An exposed β-sheet asks a binder to cover nonpolar side chains while satisfying the charged and polar ones beside them. On this target, the copper chaperone PCu(A)C from Hyphomicrobiales, the site mixes isoleucine and valine with long, flexible arginines and glutamines. The starting design is a helical minibinder of 75 residues.

Target: MLSRITALIVLGLVTTASAHELAKGPNGGPLVDVAGRHVEMVAKGTELVLYLTDAVDKPLASAGTKAARAIVQDAGKTTTVALSPVEPNKLVGMLAQPLGVGARIVISATLADGQALQARFTNN

Starting binder: DDDDYIYIKNEDDVLKFYLDNYDELVEFVKKRSDDYSYRRILYLVKEFLEKKGVRMSLKLVKFLVSFFINFLENQ

Modelled complex:
């Protein structure tokens, strides 16, 4: 009994220490929670897709999104990738080349309702 | 002295600066404060920019701070 309780306490501490695990979204990419919204990044070849959903995984409309772009830092170079809204809930852009392992990506956009959409990813 | 400053004039260059300096900025902030309130982070980010020899408008500083704070909560 005591060792199981001790193990739960230890597991709790380990779980807290690894609370930064990336969740995967329904399209197989990393998913982040940003102010009650979910943003999933999927990169296939040179195509970069961001999927937008709300806190209960319903699609968030991408139409009317302004100033949408990704800033990509890869292999010591930083580039800006324009993102275009694609209905119902995507922002899509073209990379200069496929993302390398360890590439860092930040997303910045203004949604149609004026709210900022800001996300950070690391490509694994 | 003004000749030695790097001027950042738009949001995309702010985000480039953020990516280029993120690890150093996080370390700078964590060494100096456990308080992640907007006012404290604004002060520390201004201090960091001065140390890096970087100037940008107050609007862009606030943009950087707002972006940076969103991700500090996940550390």
């Amino acid at each position: 009994m005591l060792s199981r309780i001790t193990a739960l306490i230890v597991l709790g501490l380990v779980t807290t220490a690894s609370a930064h695990e990336l969740a995967k979204g329904p399209n197989g990419g990393p998913l982040v929670d940003v102010a009650g919204r979910h943003v999933e990044m999927v990169a296939k070849g040179t195509e970069l897709v961001l999927y937008l959903t709300d806190a209960v995984d319903k699609p968030l409309a991408s139409a009317g999104t302004k100033a949408a772009r990704a800033i990509v830092q890869d292999a010591g170079k930083t580039t800006t990738v324009a993102l275009s809204p694609v209905e119902p809930n995507k922002l899509v852009g073209m990379l200069a080349q496929p993302l390398g392992v360890g590439a860092r990506i930040v997303i910045s956009a203004t949604l149609a309702d004026g709210q900022a959409l800001q996300a950070r990813f690391t490509n694994n | 002295d003004d000749d030695d400053y790097i001027y950042i004039k738009n949001e995309d260059d702010v985000l480039k600066f953020y990516l280029d300096n993120y690890d150093e900025l996080v370390e700078f902030v964590k060494k100096r404060s456990d308080d992640y309130s907007y006012r404290r982070i604004l002060y520390l980010v201004k201090e960091f920019l001065e140390k890096k020899g970087v100037r940008m408008s107050l609007k862009l500083v606030k943009f950087l701070v707002s972006f940076f704070i969103n991700f500090l909560e996940n550390q």

All structures and binding changes described here are computed predictions, unconfirmed by measurement.

At the start, L15, Y18 and L19 on binder helix 1 cover the patch formed by target I71 and V106. Binder E11 and D12 form salt bridges with target R69, and binder D23 pairs with target R104. On helix 3, F67, N70 and F71 lie along the target strand from Q118 to R120. Each mutant is built on the working design, meaning the best sequence so far.

## Mutant 1: Y18->F

In a word, the prediction for Y18->F is worse. The helix 1 tyrosine rests against target V106 and R120, whereas phenylalanine only grazes R120 and the binder shifts. Only the hydroxyl is removed, so it may help position the ring at this partly polar spot.

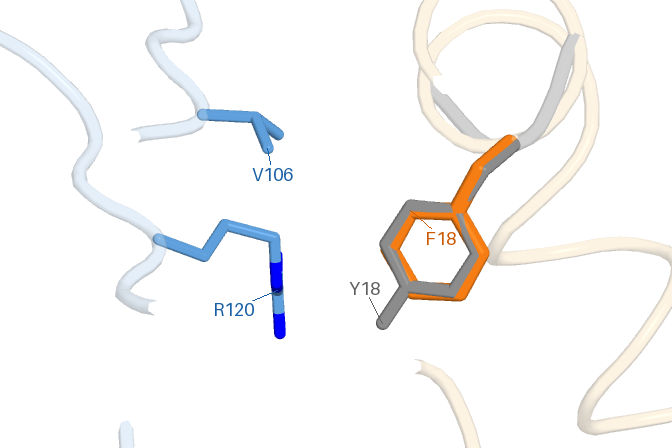
Y18->F near target V106 and R120, with the old binder laid onto the new pose, the old side chain gray, the new one orange and target residues blue. In every panel, a dashed line is a polar contact in that particular model; the text follows the consensus of the predictions, so the two can differ.

## Mutant 2: F67->G

In terms of predicted binding, F67->G is neither a gain nor a loss. The helix 3 ring covers target V106 and Q118, while glycine hardly reaches Q118. The binder shifts, its N70 loses a hydrogen bond to target Q118, and its L19 meets target R120, which may compensate. F67 stays.

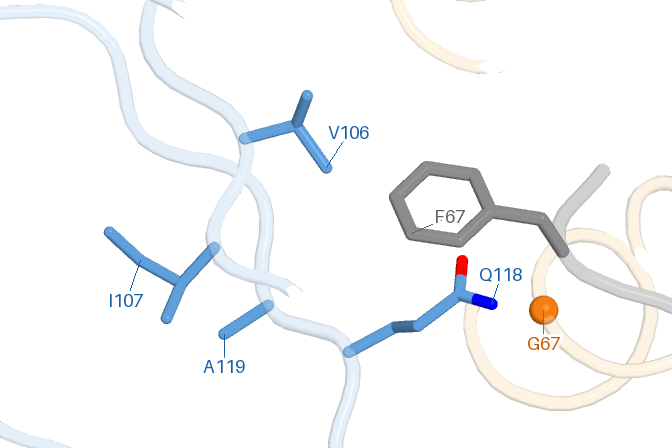
F67->G beside target V106, I107, Q118 and A119.

## Mutant 3: F71->T

Compared with the working design, the binder carrying F71->T shows a gain in predicted affinity. On helix 3, threonine touches target Q118, A119 and R120, just as phenylalanine does, and binder F67 now also reaches target I107 and S108. The smaller side chain plausibly lets the helix settle against the sheet. T71 is carried forward.

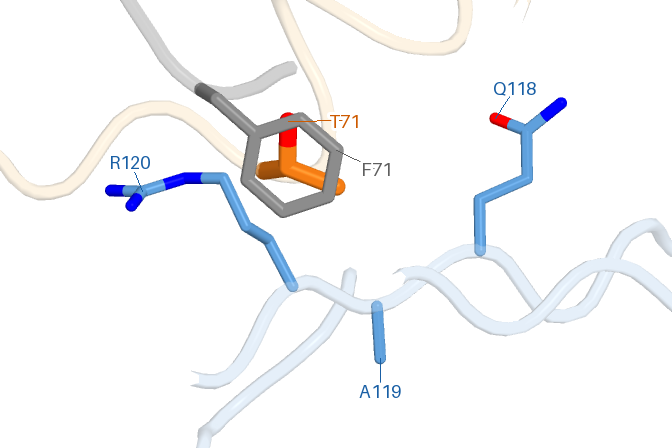
F71->T beside target Q118, A119 and R120.

## Mutant 4: Y22->M

From what the model says, Y22->M likely has little effect on binding. The helix 1 tyrosine leans on target R120 and hydrogen-bonds to it. Methionine gives up that bond but spans target R104 and R120. Binder T71 gains a backbone hydrogen bond to target R120, while binder F67 leaves target S108. These exchanges appear to cancel, and Y22 stays.

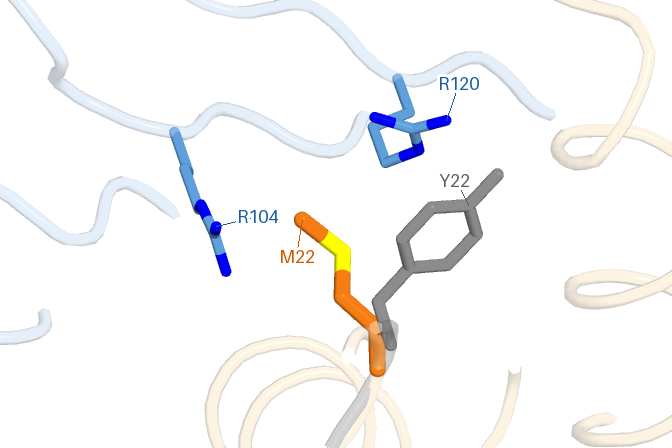
Y22->M with target R104 and R120.

## Mutant 5: T71->Q

Relative to the working design, T71->Q is predicted to strongly disfavor complex formation. Of threonine's contacts with target Q118, A119 and R120, glutamine keeps only R120. Binder F67 loses target I107 and S108, although binder N74 gains a hydrogen bond to the backbone of target D33. With both phenylalanine and glutamine behind it, threonine seems to suit this position by being compact, and it stays.

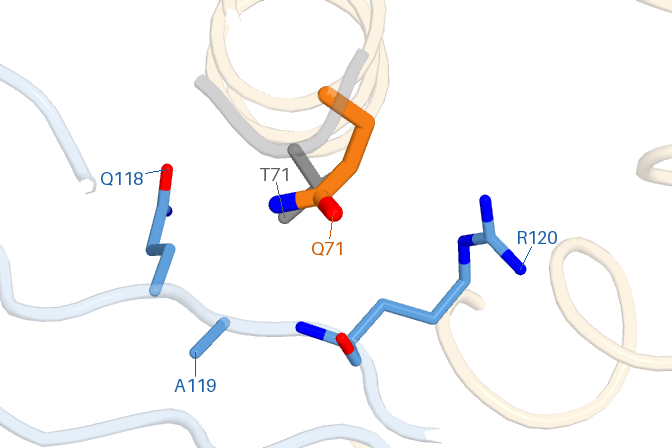
T71->Q beside target Q118, A119 and R120.

## Mutant 6: L19->I + V26->D

Summed up briefly, the prediction for L19->I + V26->D is far better. Both sit on helix 1. Isoleucine retains leucine's contacts with target I71, Q73, R104 and V106, including the backbone hydrogen bond to R104, and adds I105. Valine has no lasting target contact, but aspartate forms a salt bridge with target R120.

That arginine now hydrogen-bonds to binder Y18 instead of Y22. Binder Y22 gains contact with target R104, and binder F67 loses target S108. Closer nonpolar fit and charge pairing may both contribute, but their shares cannot be separated. Both mutations are carried forward.

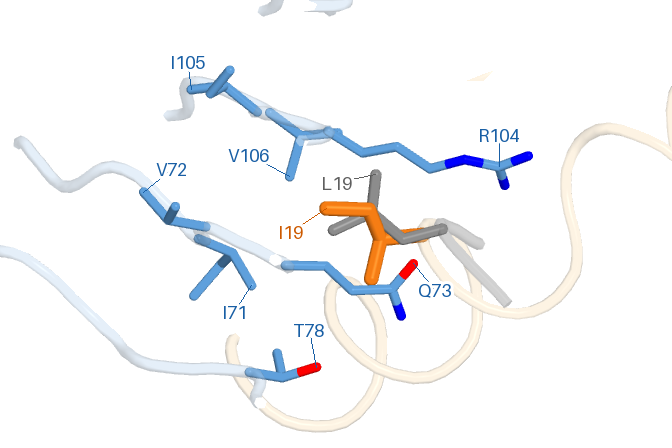
L19->I among target I71, Q73, R104, I105 and V106.

## Mutant 7: Y22->K + F67->N

For predicted binding, Y22->K + F67->N is a large step backward. In the working design, Y22 lies against target R104 and R120, and F67 covers target V106, I107 and Q118. The mutant cannot be placed reliably, so its contacts are unknown. Lysine may repel the arginines, and asparagine may be a poor cover for nonpolar surface. Neither is kept.

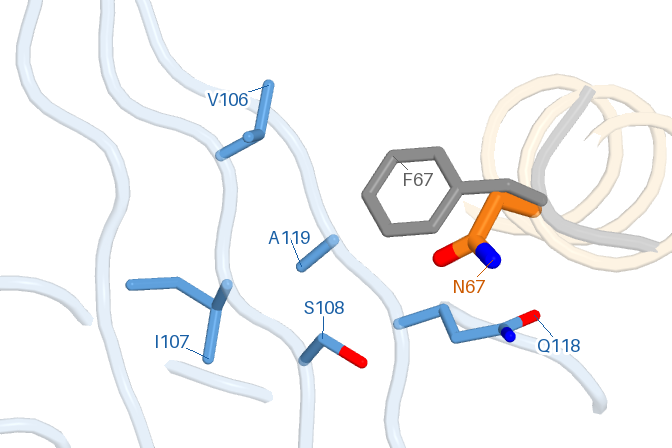
F67->N near target V106, I107 and Q118, with the mutant laid onto the earlier design's pose.

## Mutant 8: E11->R

Against the working design, the binder carrying E11->R shows a large loss of predicted affinity. The helix 1 glutamate pairs with target R69, while arginine finds no stable partner, probably because the like charges repel. Farther along, binder D26 loses its salt bridge to target R120, and target R104 loses its backbone hydrogen bond with binder I19 and its contact with Y22. New hydrogen bonds elsewhere evidently do not compensate, and E11 stays.

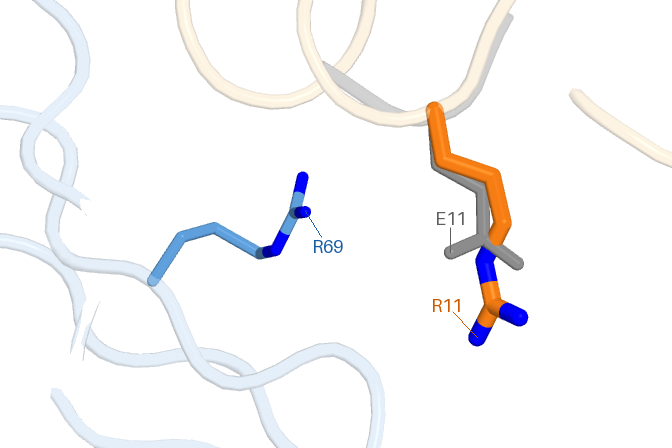
E11->R with target R69.

## Mutant 9: D20->K + N74->Q

According to the model, D20->K + N74->Q likely diminishes binding. On helix 1, aspartate hydrogen-bonds to target Q73, while lysine only brushes target Q73 and T78. On helix 3, asparagine touches target V32 and R120 and bonds to the R120 backbone, but glutamine keeps only V32. The salt bridge from binder D26 to target R120 also goes. Either mutation could be responsible, and both are dropped.

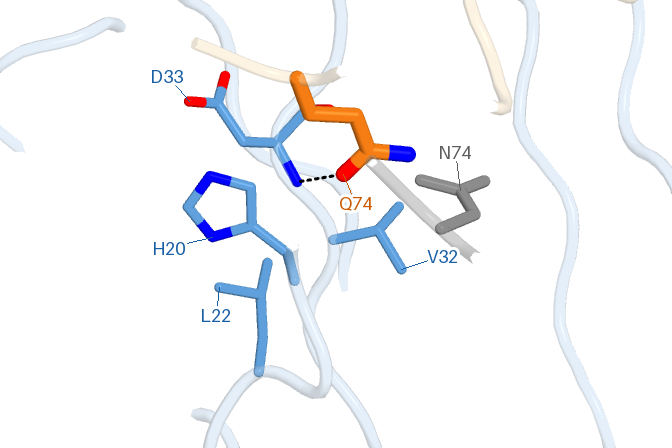
N74->Q near target H20, L22, V32 and D33, with the old binder laid onto the new pose.

## Mutant 10: K16->H + F63->L

Relative to the working design, K16->H + F63->L seems to sharply disfavor the modelled complex. The helix 1 lysine touches target T78. Histidine adds target I71 and T79, plus a hydrogen bond to T80. On helix 3, phenylalanine skims target R69, S108 and Q118, and leucine skims only Q118.

Despite the local gains, binder D26 loses target R120, and binder I19 and Y22 lose interactions with target R104. These losses may outweigh the additions, and the pair is not kept.

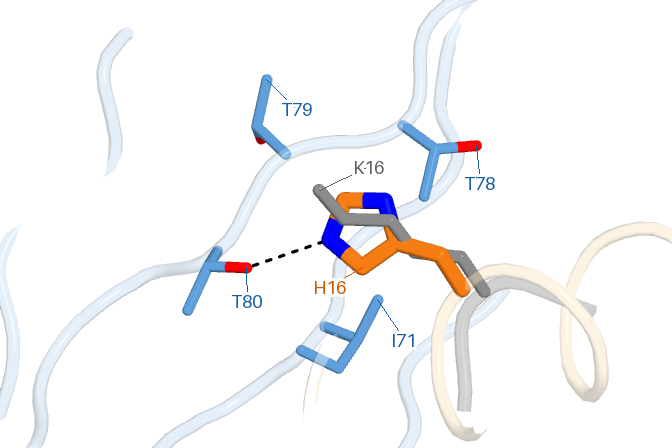
K16->H with target I71, T78, T79 and T80.

## Mutant 11: L72->Q

The short verdict on L72->Q, as computed, is far worse. Neither side chain makes sustained contact with the target from this helix 3 position. Hydrogen bonds from binder S66 to target Q118 and from binder I19 to target R104 vanish, while one from binder D20 to target T78 appears. Direct contacts do not explain the drop. Leucine may support the binder's own fold, and it stays.

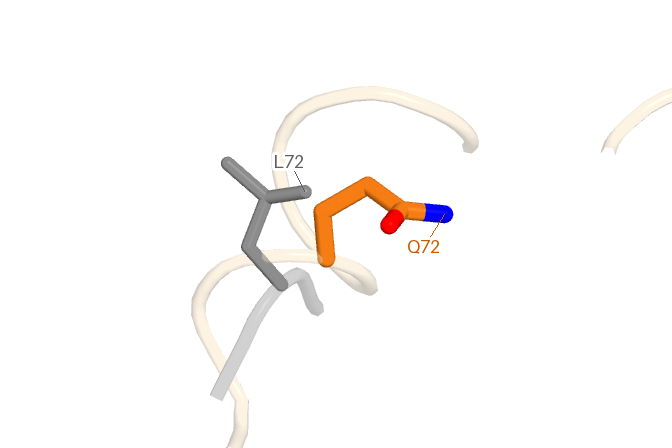
L72->Q, with no target residue close enough to be drawn.

## Mutant 12: Q75->W

In terms of expected binding, Q75->W is a step backward. The binder's terminal glutamine rests on target R120, whereas tryptophan merely grazes target D33. Binder I19 also loses its backbone hydrogen bond to target R104 while gaining target V72. The bulky ring apparently finds no surface to bury itself against, and Q75 stays.

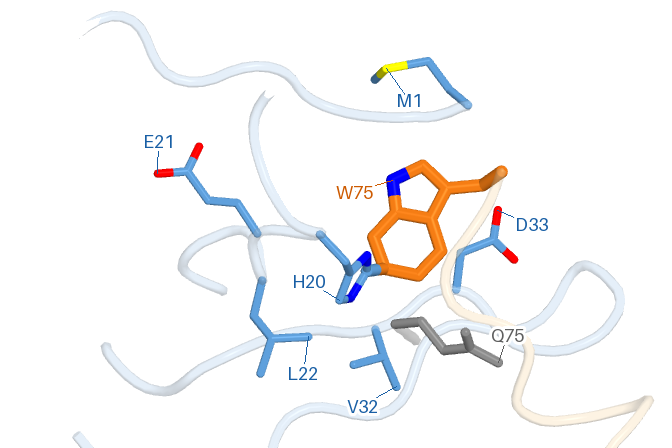
Q75->W near target H20, V32 and D33, with the old binder laid onto the new pose.

## Mutant 13: D4->G + N74->Q

Compared with the working design, the binder carrying D4->G + N74->Q loses predicted affinity. Binder position 4, in a loop, has no settled target contact either way. Glutamine at 74 keeps target V32 and the bond to the R120 backbone, trades R120 packing for A119, and adds a bond to the Q118 backbone. Binder D26 again loses target R120. This echo of mutant 9 casts suspicion on N74->Q, though it is not tested alone. Neither mutation is kept.

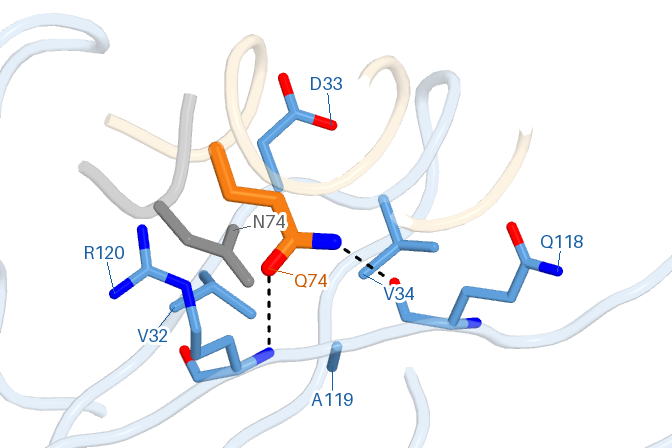
N74->Q with target V32, Q118, A119 and R120.

## Mutant 14: L42->E

Going by the model, L42->E likely leaves binding about the same. Neither leucine nor glutamate engages the target from this helix 2 position, and the interface contacts are unchanged. Added negative charge seems to offer little without a partner in reach. L42 stays.

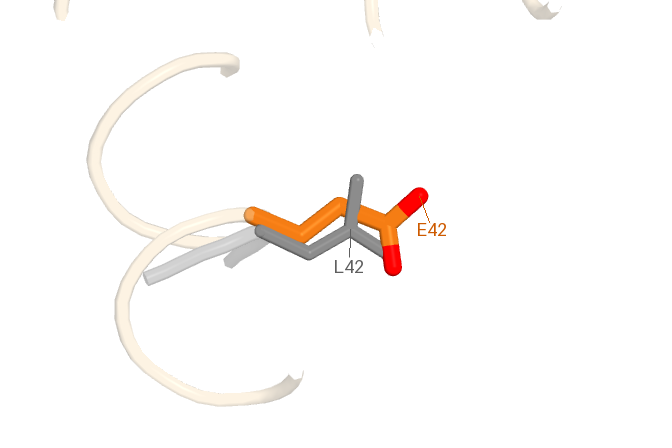
L42->E, with no target residue near enough to appear.

## Mutant 15: D20->N + Y22->M

Relative to the working design, D20->N + Y22->M seems to leave predicted complex formation unaffected. Asparagine preserves aspartate's hydrogen bond to target Q73 and adds one to T78. Methionine, like tyrosine, lies along target R104 and R120. Each replacement appears able to do the original's job. Binder I19 gains target V72 and loses its backbone bond to target R104, so losing that bond need not be costly. The working design is unchanged.

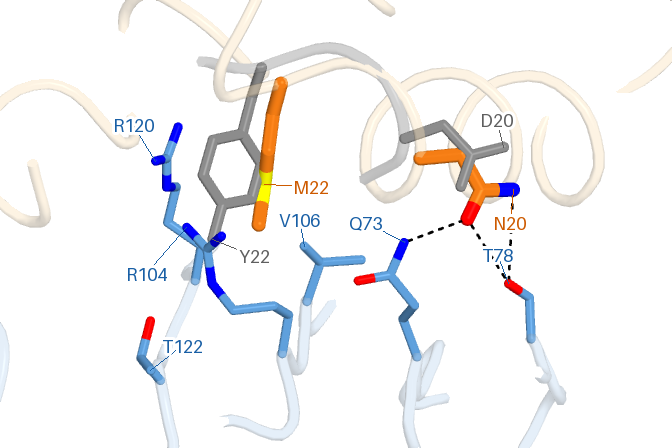
D20->N + Y22->M with target Q73, T78, R104 and R120.

## Mutant 16: I19->W + D26->Y

Put briefly, the prediction for I19->W + D26->Y is far worse. In the working design, I19 nestles among target I71, Q73, R104, I105 and V106, and D26 pairs with target R120. No trustworthy bound arrangement emerges for the mutant. Tryptophan is probably too large for that space, and tyrosine cannot supply the salt bridge. Both are discarded.

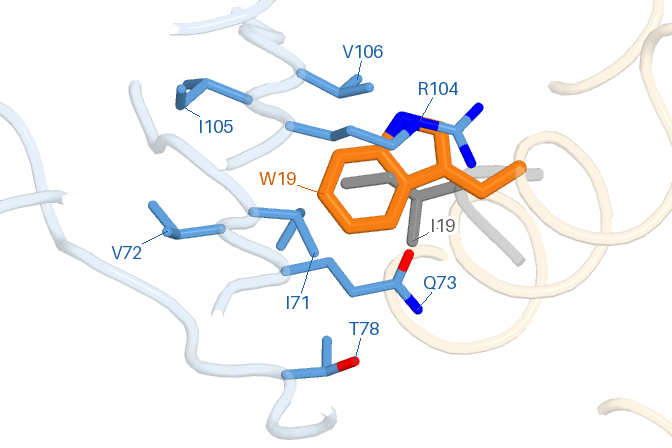
I19->W among target I71, Q73, R104, I105 and V106.

## Mutant 17: K16->T + F63->Y

For modelled binding, K16->T + F63->Y is a setback. Lysine lies against target T78, while the shorter threonine scarcely reaches target I71 and T78. Tyrosine replaces phenylalanine's glancing contacts with a hydrogen bond to target S108. The lost packing may matter more than the new bond, or the hydroxyl may be costly to remove from water. K16 and F63 stay.

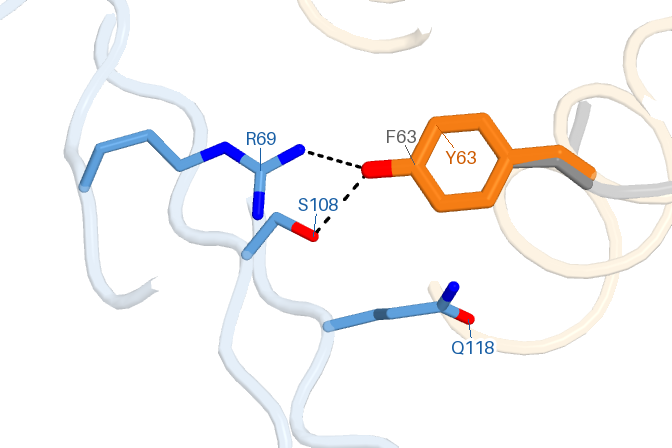
F63->Y with target R69, S108 and Q118.

## Mutant 18: Y18->L + Y22->D

Next to the working design, the binder carrying Y18->L + Y22->D shows lower predicted affinity. Y18 covers target V106 and R120 and hydrogen-bonds to the arginine, which leucine only brushes. Aspartate at 22 forms a salt bridge with target R104 but gives up tyrosine's contact with R120. Binder S66 also loses its bond to target Q118. The new charge pair seems insufficient to replace the rings, and both tyrosines stay.

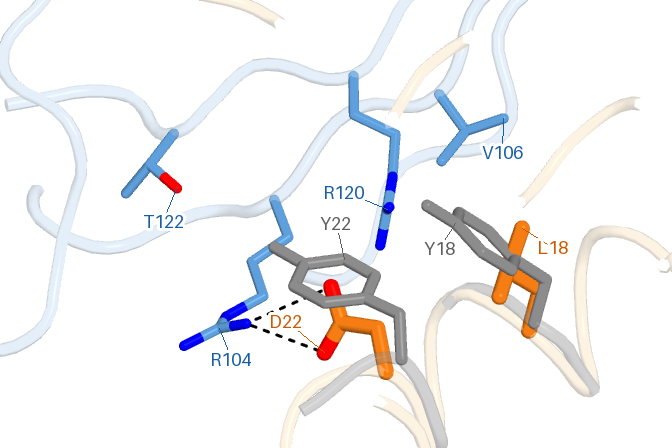
Y18->L + Y22->D with target R104, V106, R120 and T122.

## Mutant 19: I19->W + Q75->M

From what the model says, I19->W + Q75->M likely diminishes binding greatly. It replaces both the isoleucine seated against target I71 and V106 and the glutamine touching target R120. The resulting pose is too uncertain to assign contacts. Tryptophan at 19 is shared with mutant 16, which makes crowding a plausible cause, though neither mutant isolates it. The pair is dropped.

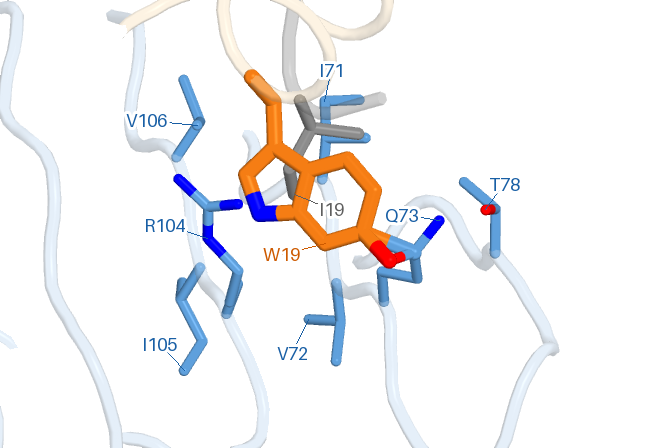
I19->W with target I71, Q73, T78, R104 and V106.

## What the predictions favor

The best design is mutant 6, which carries L19->I + V26->D + F71->T relative to the start. It is predicted to bind far better than the starting binder, and its interface is modelled with confidence.

Final binder: DDDDYIYIKNEDDVLKFYIDNYDELDEFVKKRSDDYSYRRILYLVKEFLEKKGVRMSLKLVKFLVSFFINTLENQ

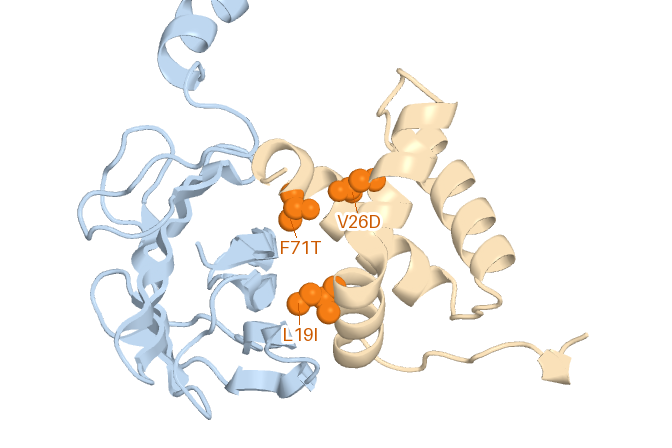
The whole final complex, with the target pale blue, the binder pale orange and side chains that differ from the start as orange spheres.

On helix 1, the predictions favor a nonpolar center flanked by acids. Binder L15 and I19 cover the patch around target I71 and V106. Binder E11 and D12 pair with target R69, D23 with R104, and D26 with R120, although the gain from I19 and D26 is known only jointly. Binder position 18 favors tyrosine, which offers target R120 both a ring and a hydroxyl. Position 22 accepts tyrosine or methionine along the arginines, and position 20 appears to accept aspartate or asparagine opposite target Q73.

On helix 3, they favor a compact threonine at 71 against target A119 and R120. Small polar side chains accompany it, with binder S66 and N70 bonding to target Q118 and binder N74 to the backbone of target R120. Binder F67 covers nonpolar surface, though glycine is tolerated there in the starting design. Binder L72 is worth keeping despite its lack of steady contact.

The predictions argue against positive charge facing target R69, glutamine at binder 71 or 72, and tryptophan at 75 and probably at 19. They also favor preserving the network around target R120, since every mutant that loses its salt bridge with binder D26 fares worse, even when new contacts form elsewhere.